Mutating an antibody Fv against a Streptomyces peptidoglycan binding-like domain

This site asks a binder to cover greasy helix and strand side chains while also satisfying the charges and exposed backbone of neighboring loops. Burying those polar groups costs energy unless something replaces the water around them. The target is a peptidoglycan binding-like domain-containing protein from Streptomyces. All structures here are modeled, so every effect on binding is a prediction, not a measurement.

Target sequence: MNPCDDYAAVETAAGTVWLPVCSGTDTTCELRWEHQGPEHKSPAALALQVSLNQCYNQGLTEDGYFGPVTEAALKRVQAQIGAFVDGVYGPFTRDAMLHAGTWGDERIRYNGPGGT

Starting Fv: VH: EVQLQESGPSLVKPSQTLSLTCSVTGDSYIDTLISWIRKFPGNKLEYMGYINYRGDTYYHPSLKSRISITRDTSKNQYYLQLNSVTTEDTATYYCARNTLIYWGQGTSVTVSS VL: DIVLTQSPATLSVTPGDSVSLSCRASQSVSVYFHWYQQKSHESPRLLIKYISMSMSGIPSRFSGSGSGTDFTLSINSVETEDFGMYFCQQFYSLPWTFGGGTKLEIK

Numbering runs sequentially along each chain, without an antibody numbering scheme. Binder residues are marked heavy-chain or light-chain, and the rest are the target's. The baseline is the best design so far.

Trial 1 makes heavy-chain I101A in CDR-H3, where the isoleucine only grazes target Glu62. After this mutation, the binder is predicted to bind more loosely. The variant has no reliable pose, so the cause is uncertain, though the isoleucine may support its own loop.

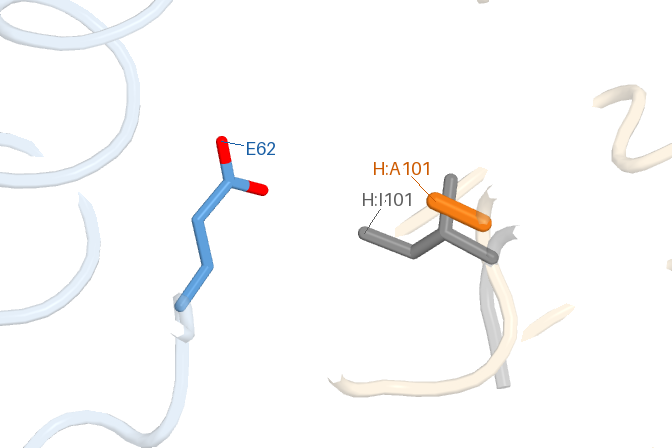
Heavy-chain I101A beside target Glu62, with the old side chain gray, the new one orange and target residues blue. Throughout, dashed lines are the polar contacts of just the one model drawn; the text follows the consensus of the predictions, so the two can differ.

Trial 2 makes heavy-chain N52D in CDR-H2, at an asparagine with no lasting target contact. As a result, predicted affinity decreases. The pose is again uncertain and contacts offer no explanation, but added negative charge may sit poorly near an acidic target.

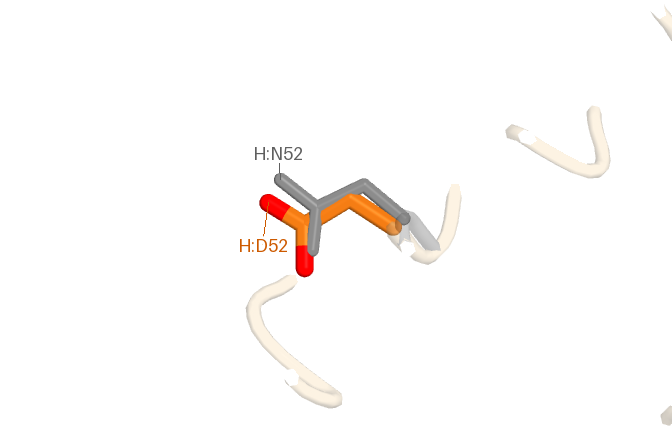
Heavy-chain N52D laid onto the earlier pose, with no target residue near enough to draw.

Trial 3 combines heavy-chain L33T in CDR-H1 with light-chain F91D in CDR-L3. The leucine brushes target Thr61, and the phenylalanine's backbone hydrogen-bonds to Lys41. When the pair is modeled, the complex is greatly destabilized. No dependable pose emerges, and either mutation could be responsible.

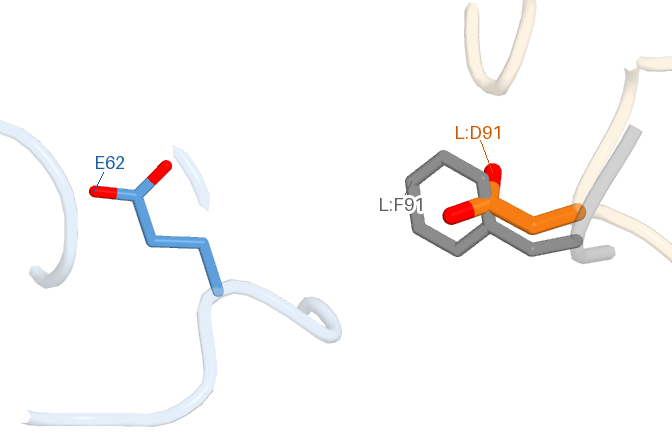
Light-chain F91D with target Glu62.

Trial 4 makes light-chain Y32W in CDR-L1. The tyrosine lies against target Lys41 and hydrogen-bonds to the Ser42 backbone. Swap in tryptophan and the Fv ends up a stronger predicted binder. The indole gives up that bond but covers Lys41, Ser42, Leu46, Asp63 and Gly64, while heavy-chain Asp31 gains packing on Thr61. The broader ring probably fills the space between the target's loops better. Y32W enters the baseline.

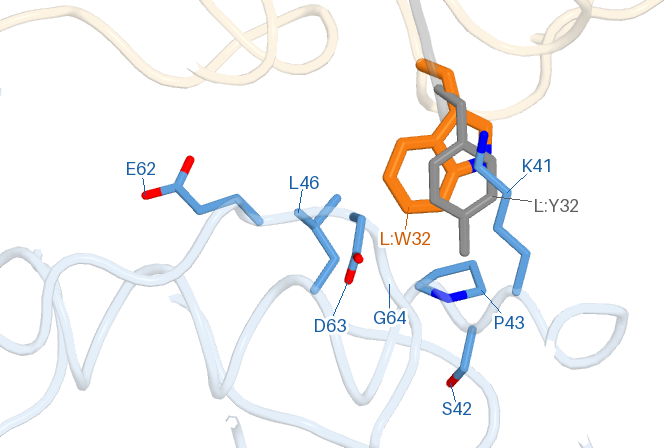
Light-chain Y32W among target Lys41, Ser42, Pro43, Leu46, Glu62, Asp63 and Gly64.

Trial 5 combines heavy-chain Y29L in CDR-H1 with light-chain S56N in CDR-L2. In the baseline, the tyrosine hydrogen-bonds to target Asn57 and rests on Gln58 and Gly59, and the serine hydrogen-bonds to Asp105. After these mutations, the binder is predicted to bind tighter. The leucine touches only Gln58, and the asparagine lies against Gly104 and Asp105. Elsewhere, heavy-chain Leu33 settles onto Thr61, and heavy-chain Asn98 gains hydrogen bonds to the backbone of Leu60 and Glu62. Better seating on this loop may explain the gain, though neither mutation can be credited alone. Both are carried forward.

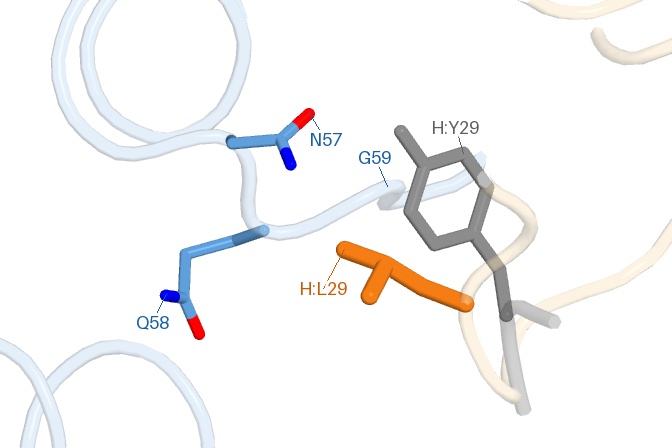
Heavy-chain Y29L with target Asn57, Gln58 and Gly59.

Trial 6 makes heavy-chain L33Y, at the leucine now resting on target Thr61. As a result, expected affinity drops sharply. Tyrosine still meets Thr61, but heavy-chain Tyr53 leaves Val69 and heavy-chain Asn98 loses its bonds to the target backbone. The bulkier ring may prop the heavy chain away.

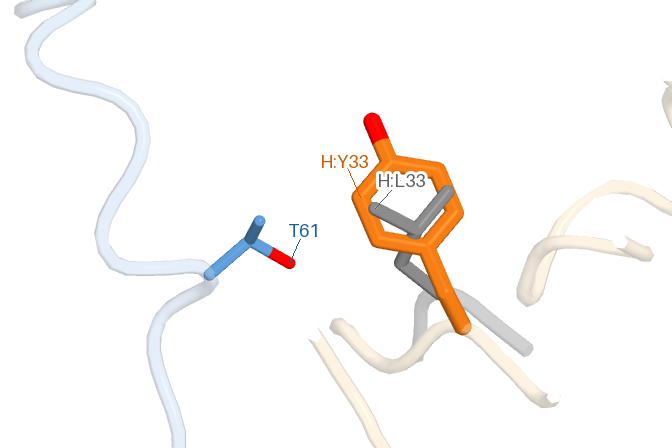
Heavy-chain L33Y with target Thr61.

Trial 7 makes light-chain M53F in CDR-L2, where methionine sits on a hydrophobic patch of target Tyr7, Trp18 and Val50. When this mutation is modeled, the complex is strongly destabilized. Phenylalanine touches the same residues, so the contacts do not explain the loss. A rigid ring may fit less comfortably than a flexible thioether.

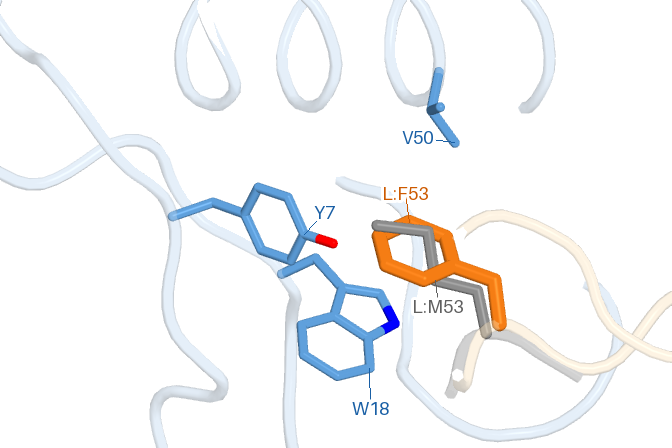
Light-chain M53F against target Tyr7, Trp18 and Val50.

Trial 8 makes light-chain F91S, at the residue whose backbone bonds to target Lys41. Swap in serine and the Fv is predicted to bind much like the baseline. Serine only skims Lys41. Light-chain Trp32 gains a hydrogen bond to the Glu62 backbone, while heavy-chain Leu33 and Asn98 lose packing on Thr61 and the latter loses its bond to Leu60. These changes may offset each other, and the baseline stands.

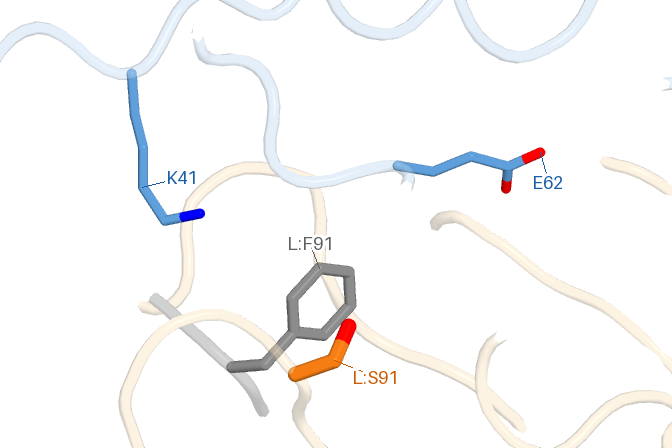
Light-chain F91S with target Lys41 and Glu62.

Trial 9 makes light-chain F91Y, at the same Lys41 contact. After this mutation, the binder is expected to bind about as before. Tyrosine lightly touches target Lys41, Thr61, Glu62 and Asp63. With serine also tolerated, this side chain seems to contribute little, and the phenylalanine stays.

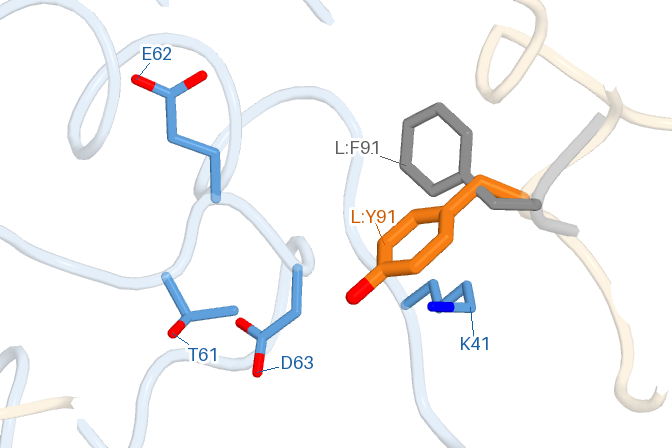
Light-chain F91Y with target Lys41, Thr61, Glu62 and Asp63.

Trial 10 combines light-chain S52T and M53F in CDR-L2. The serine grazes target Trp18, and the methionine covers Tyr7, Trp18 and Val50. As a result of the pair, predicted affinity falls steeply. Threonine packs against Trp18 and phenylalanine keeps the patch, but heavy-chain contacts with Leu60, Thr61 and Val69 are lost. M53F alone is similarly costly, so it probably drives the loss, and threonine offers no rescue.

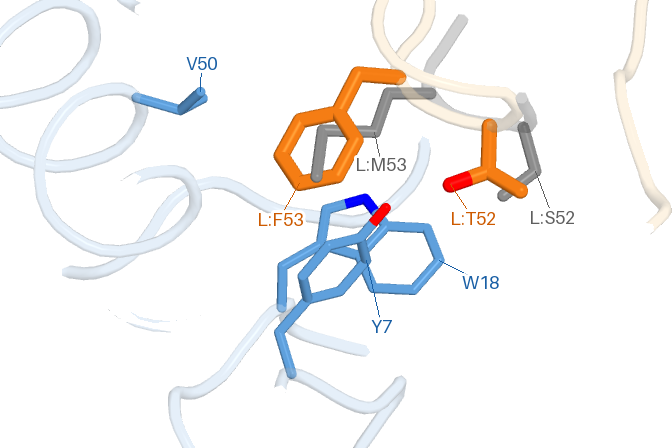
Light-chain S52T and M53F with target Tyr7, Trp18 and Val50.

Trial 11 makes heavy-chain L33S, replacing the leucine that lies on target Thr61. When serine is modeled, the complex is greatly destabilized. It makes no lasting contact, and heavy-chain Asp31 slips off Leu60. Given the tyrosine result, this position appears to need a medium-sized nonpolar side chain.

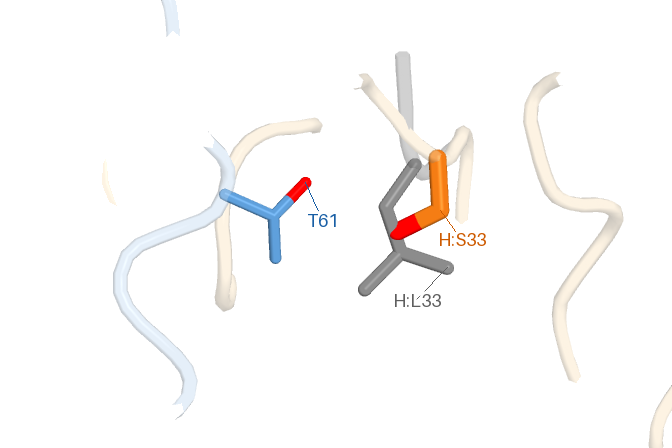
Heavy-chain L33S with target Thr61.

Trial 12 makes heavy-chain N98D in CDR-H3. The asparagine rests on target Thr61 and hydrogen-bonds to the backbone of Leu60 and Glu62. Swap in aspartate and the Fv ends up a far weaker predicted binder. Aspartate packs against and hydrogen-bonds to Thr61, but the backbone bonds vanish and heavy-chain Leu33 loses Thr61. A carboxylate cannot donate to backbone carbonyls as an amide can, and nearby Glu62 probably repels it.

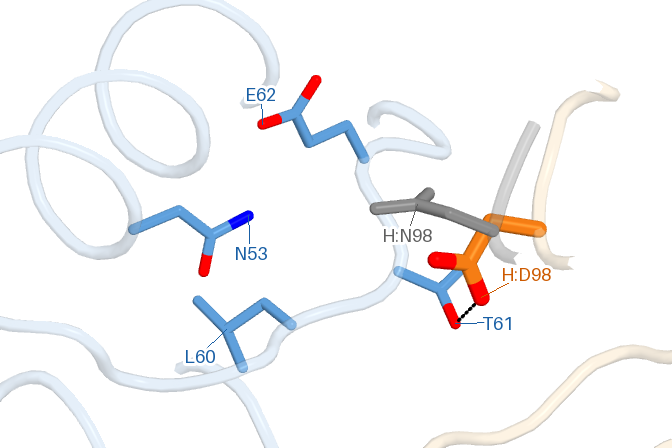
Heavy-chain N98D with target Asn53, Leu60, Thr61 and Glu62.

Trial 13 makes light-chain M53R, on the patch of target Tyr7, Trp18 and Val50. After this mutation, the binder is predicted to bind much more loosely. Arginine keeps only Val50, the pose shifts, and heavy-chain packing on Leu60, Thr61 and Val69 disappears. Charge seems ill suited to this patch, which, judging by phenylalanine, is also selective about shape.

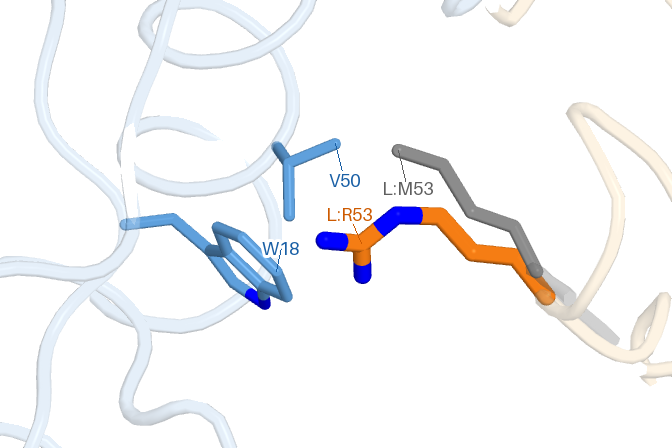
Light-chain M53R with target Trp18 and Val50, the old binder laid onto the new pose.

Trial 14 makes light-chain S54Y in CDR-L2, where serine makes only glancing contact with target Thr102, Trp103 and Gly104. As a result, predicted affinity increases. Tyrosine packs against Thr102 and Trp103, and its backbone hydrogen-bonds to the backbone of Thr102 and Gly104. Light-chain Tyr92 also regains a backbone bond to Lys41. The ring probably holds the loops close enough for their main chains to pair. S54Y joins the baseline.

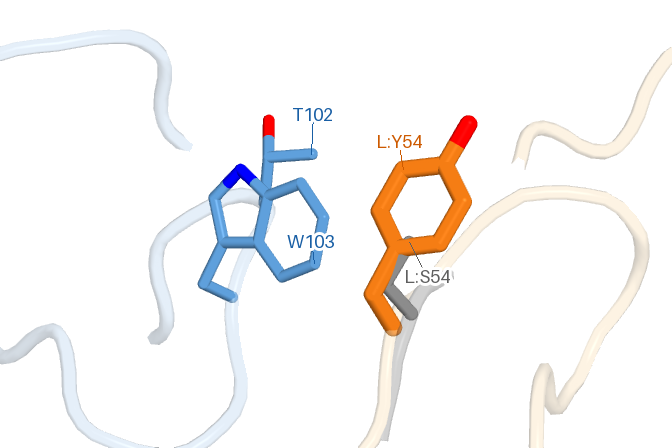
Light-chain S54Y with target Thr102 and Trp103.

Trial 15 makes heavy-chain T99W in CDR-H3, at a threonine that just reaches target Glu62. When tryptophan is modeled, the complex is destabilized. The indole lies on Thr61, light-chain Trp32 bonds to the Glu62 backbone, and light-chain Tyr92 packs against Lys41. However, heavy-chain Leu33, Tyr53 and Asn98 lose contacts with Thr61, Val69 and Leu60, respectively. The large ring seems to displace better-placed neighbors.

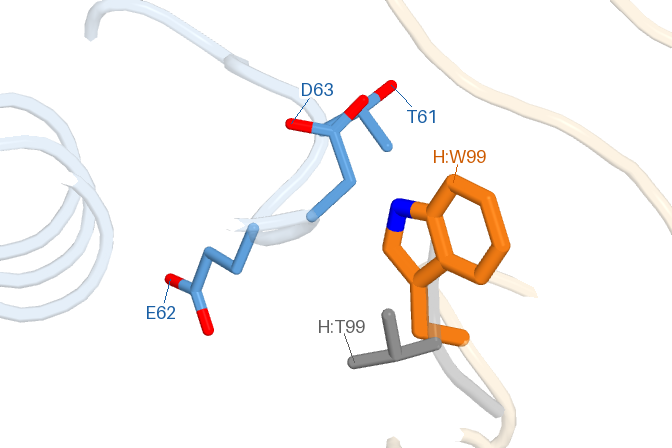
Heavy-chain T99W with target Thr61, Glu62 and Asp63.

Trial 16 makes light-chain K49Y, at a framework lysine that forms a salt bridge with target Glu62. Swap in tyrosine and the Fv is expected to be a much weaker binder. The new residue hydrogen-bonds to Gln54, and the light chain gains packing on Lys41 and Pro43, but the heavy chain loses contacts with Thr61 and Val69. Leaving Glu62 without its countercharge is the likely cost.

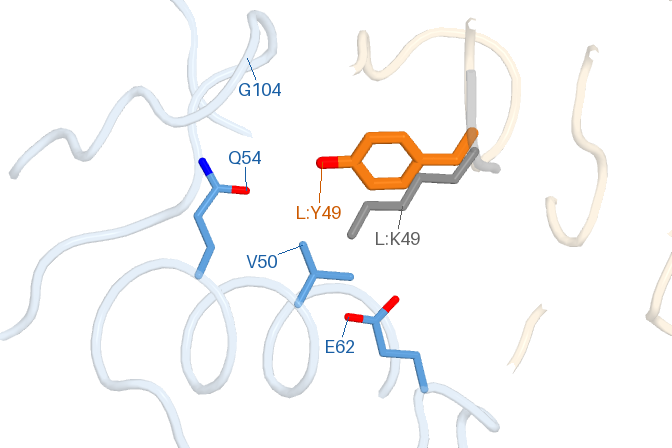
Light-chain K49Y with target Val50, Gln54, Glu62 and Gly104.

Trial 17 makes light-chain W32M, at the indole spanning target Lys41, Ser42, Leu46, Asp63 and Gly64. After this mutation, the binder is expected to bind far more loosely. Methionine reaches only Lys41 and Leu46, and light-chain Asn56 loses its packing on Asp105. Alongside the tyrosine comparison, this suggests that broad, flat coverage matters here.

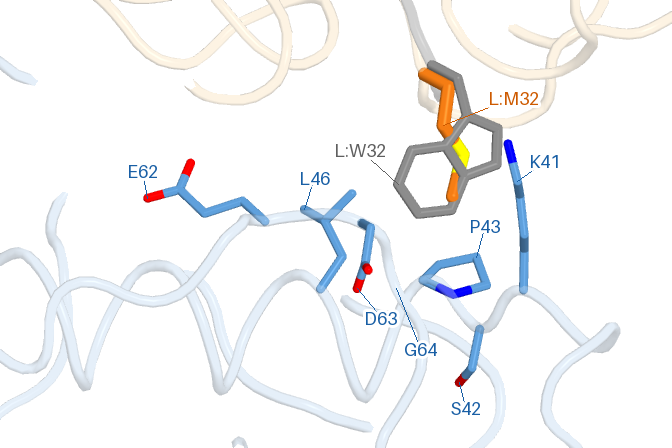
Light-chain W32M among target Lys41, Ser42, Pro43, Leu46, Glu62, Asp63 and Gly64.

The best design is the baseline from trial 14, carrying heavy-chain Y29L and light-chain Y32W, S54Y and S56N. It is predicted to bind far better than the starting Fv, with a confidently modeled interface.

Final Fv: VH: EVQLQESGPSLVKPSQTLSLTCSVTGDSLIDTLISWIRKFPGNKLEYMGYINYRGDTYYHPSLKSRISITRDTSKNQYYLQLNSVTTEDTATYYCARNTLIYWGQGTSVTVSS VL: DIVLTQSPATLSVTPGDSVSLSCRASQSVSVWFHWYQQKSHESPRLLIKYISMYMNGIPSRFSGSGSGTDFTLSINSVETEDFGMYFCQQFYSLPWTFGGGTKLEIK

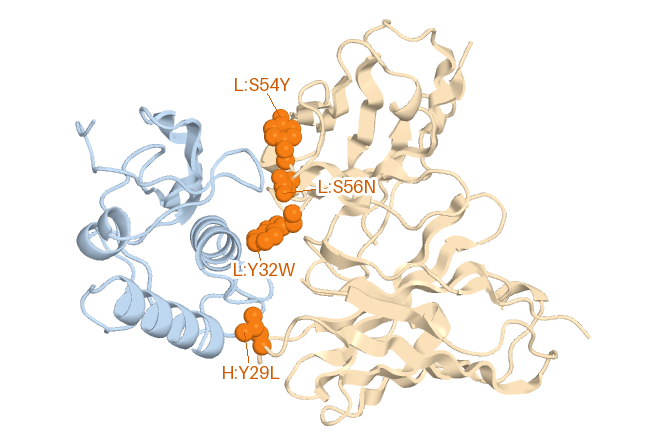
The final complex, with the target pale blue, the binder pale orange and side chains that differ from the start as orange spheres.

The predictions favor a binder that meets the target's Leu60 to Glu62 loop with matched chemistry: an amide at heavy-chain 98 for its backbone, leucine at heavy-chain 33 for Thr61, and lysine at light-chain 49 for Glu62. Heavy-chain Asp31 and light-chain Tyr50 also hydrogen-bond to this loop, though neither is varied here. Around it, the models prefer tryptophan at light-chain 32 between Lys41 and Gly64, methionine at light-chain 53 on Tyr7, Trp18 and Val50, and tyrosine at light-chain 54 against Thr102 and Trp103. Light-chain 91 tolerates serine or tyrosine.

The predictions disfavor aspartate at heavy-chain 52 or 98, large rings crowding Thr61, phenylalanine or arginine on the hydrophobic patch, loss of the salt bridge, and smaller side chains at heavy-chain 33 or light-chain 32 and, less certainly, heavy-chain 101.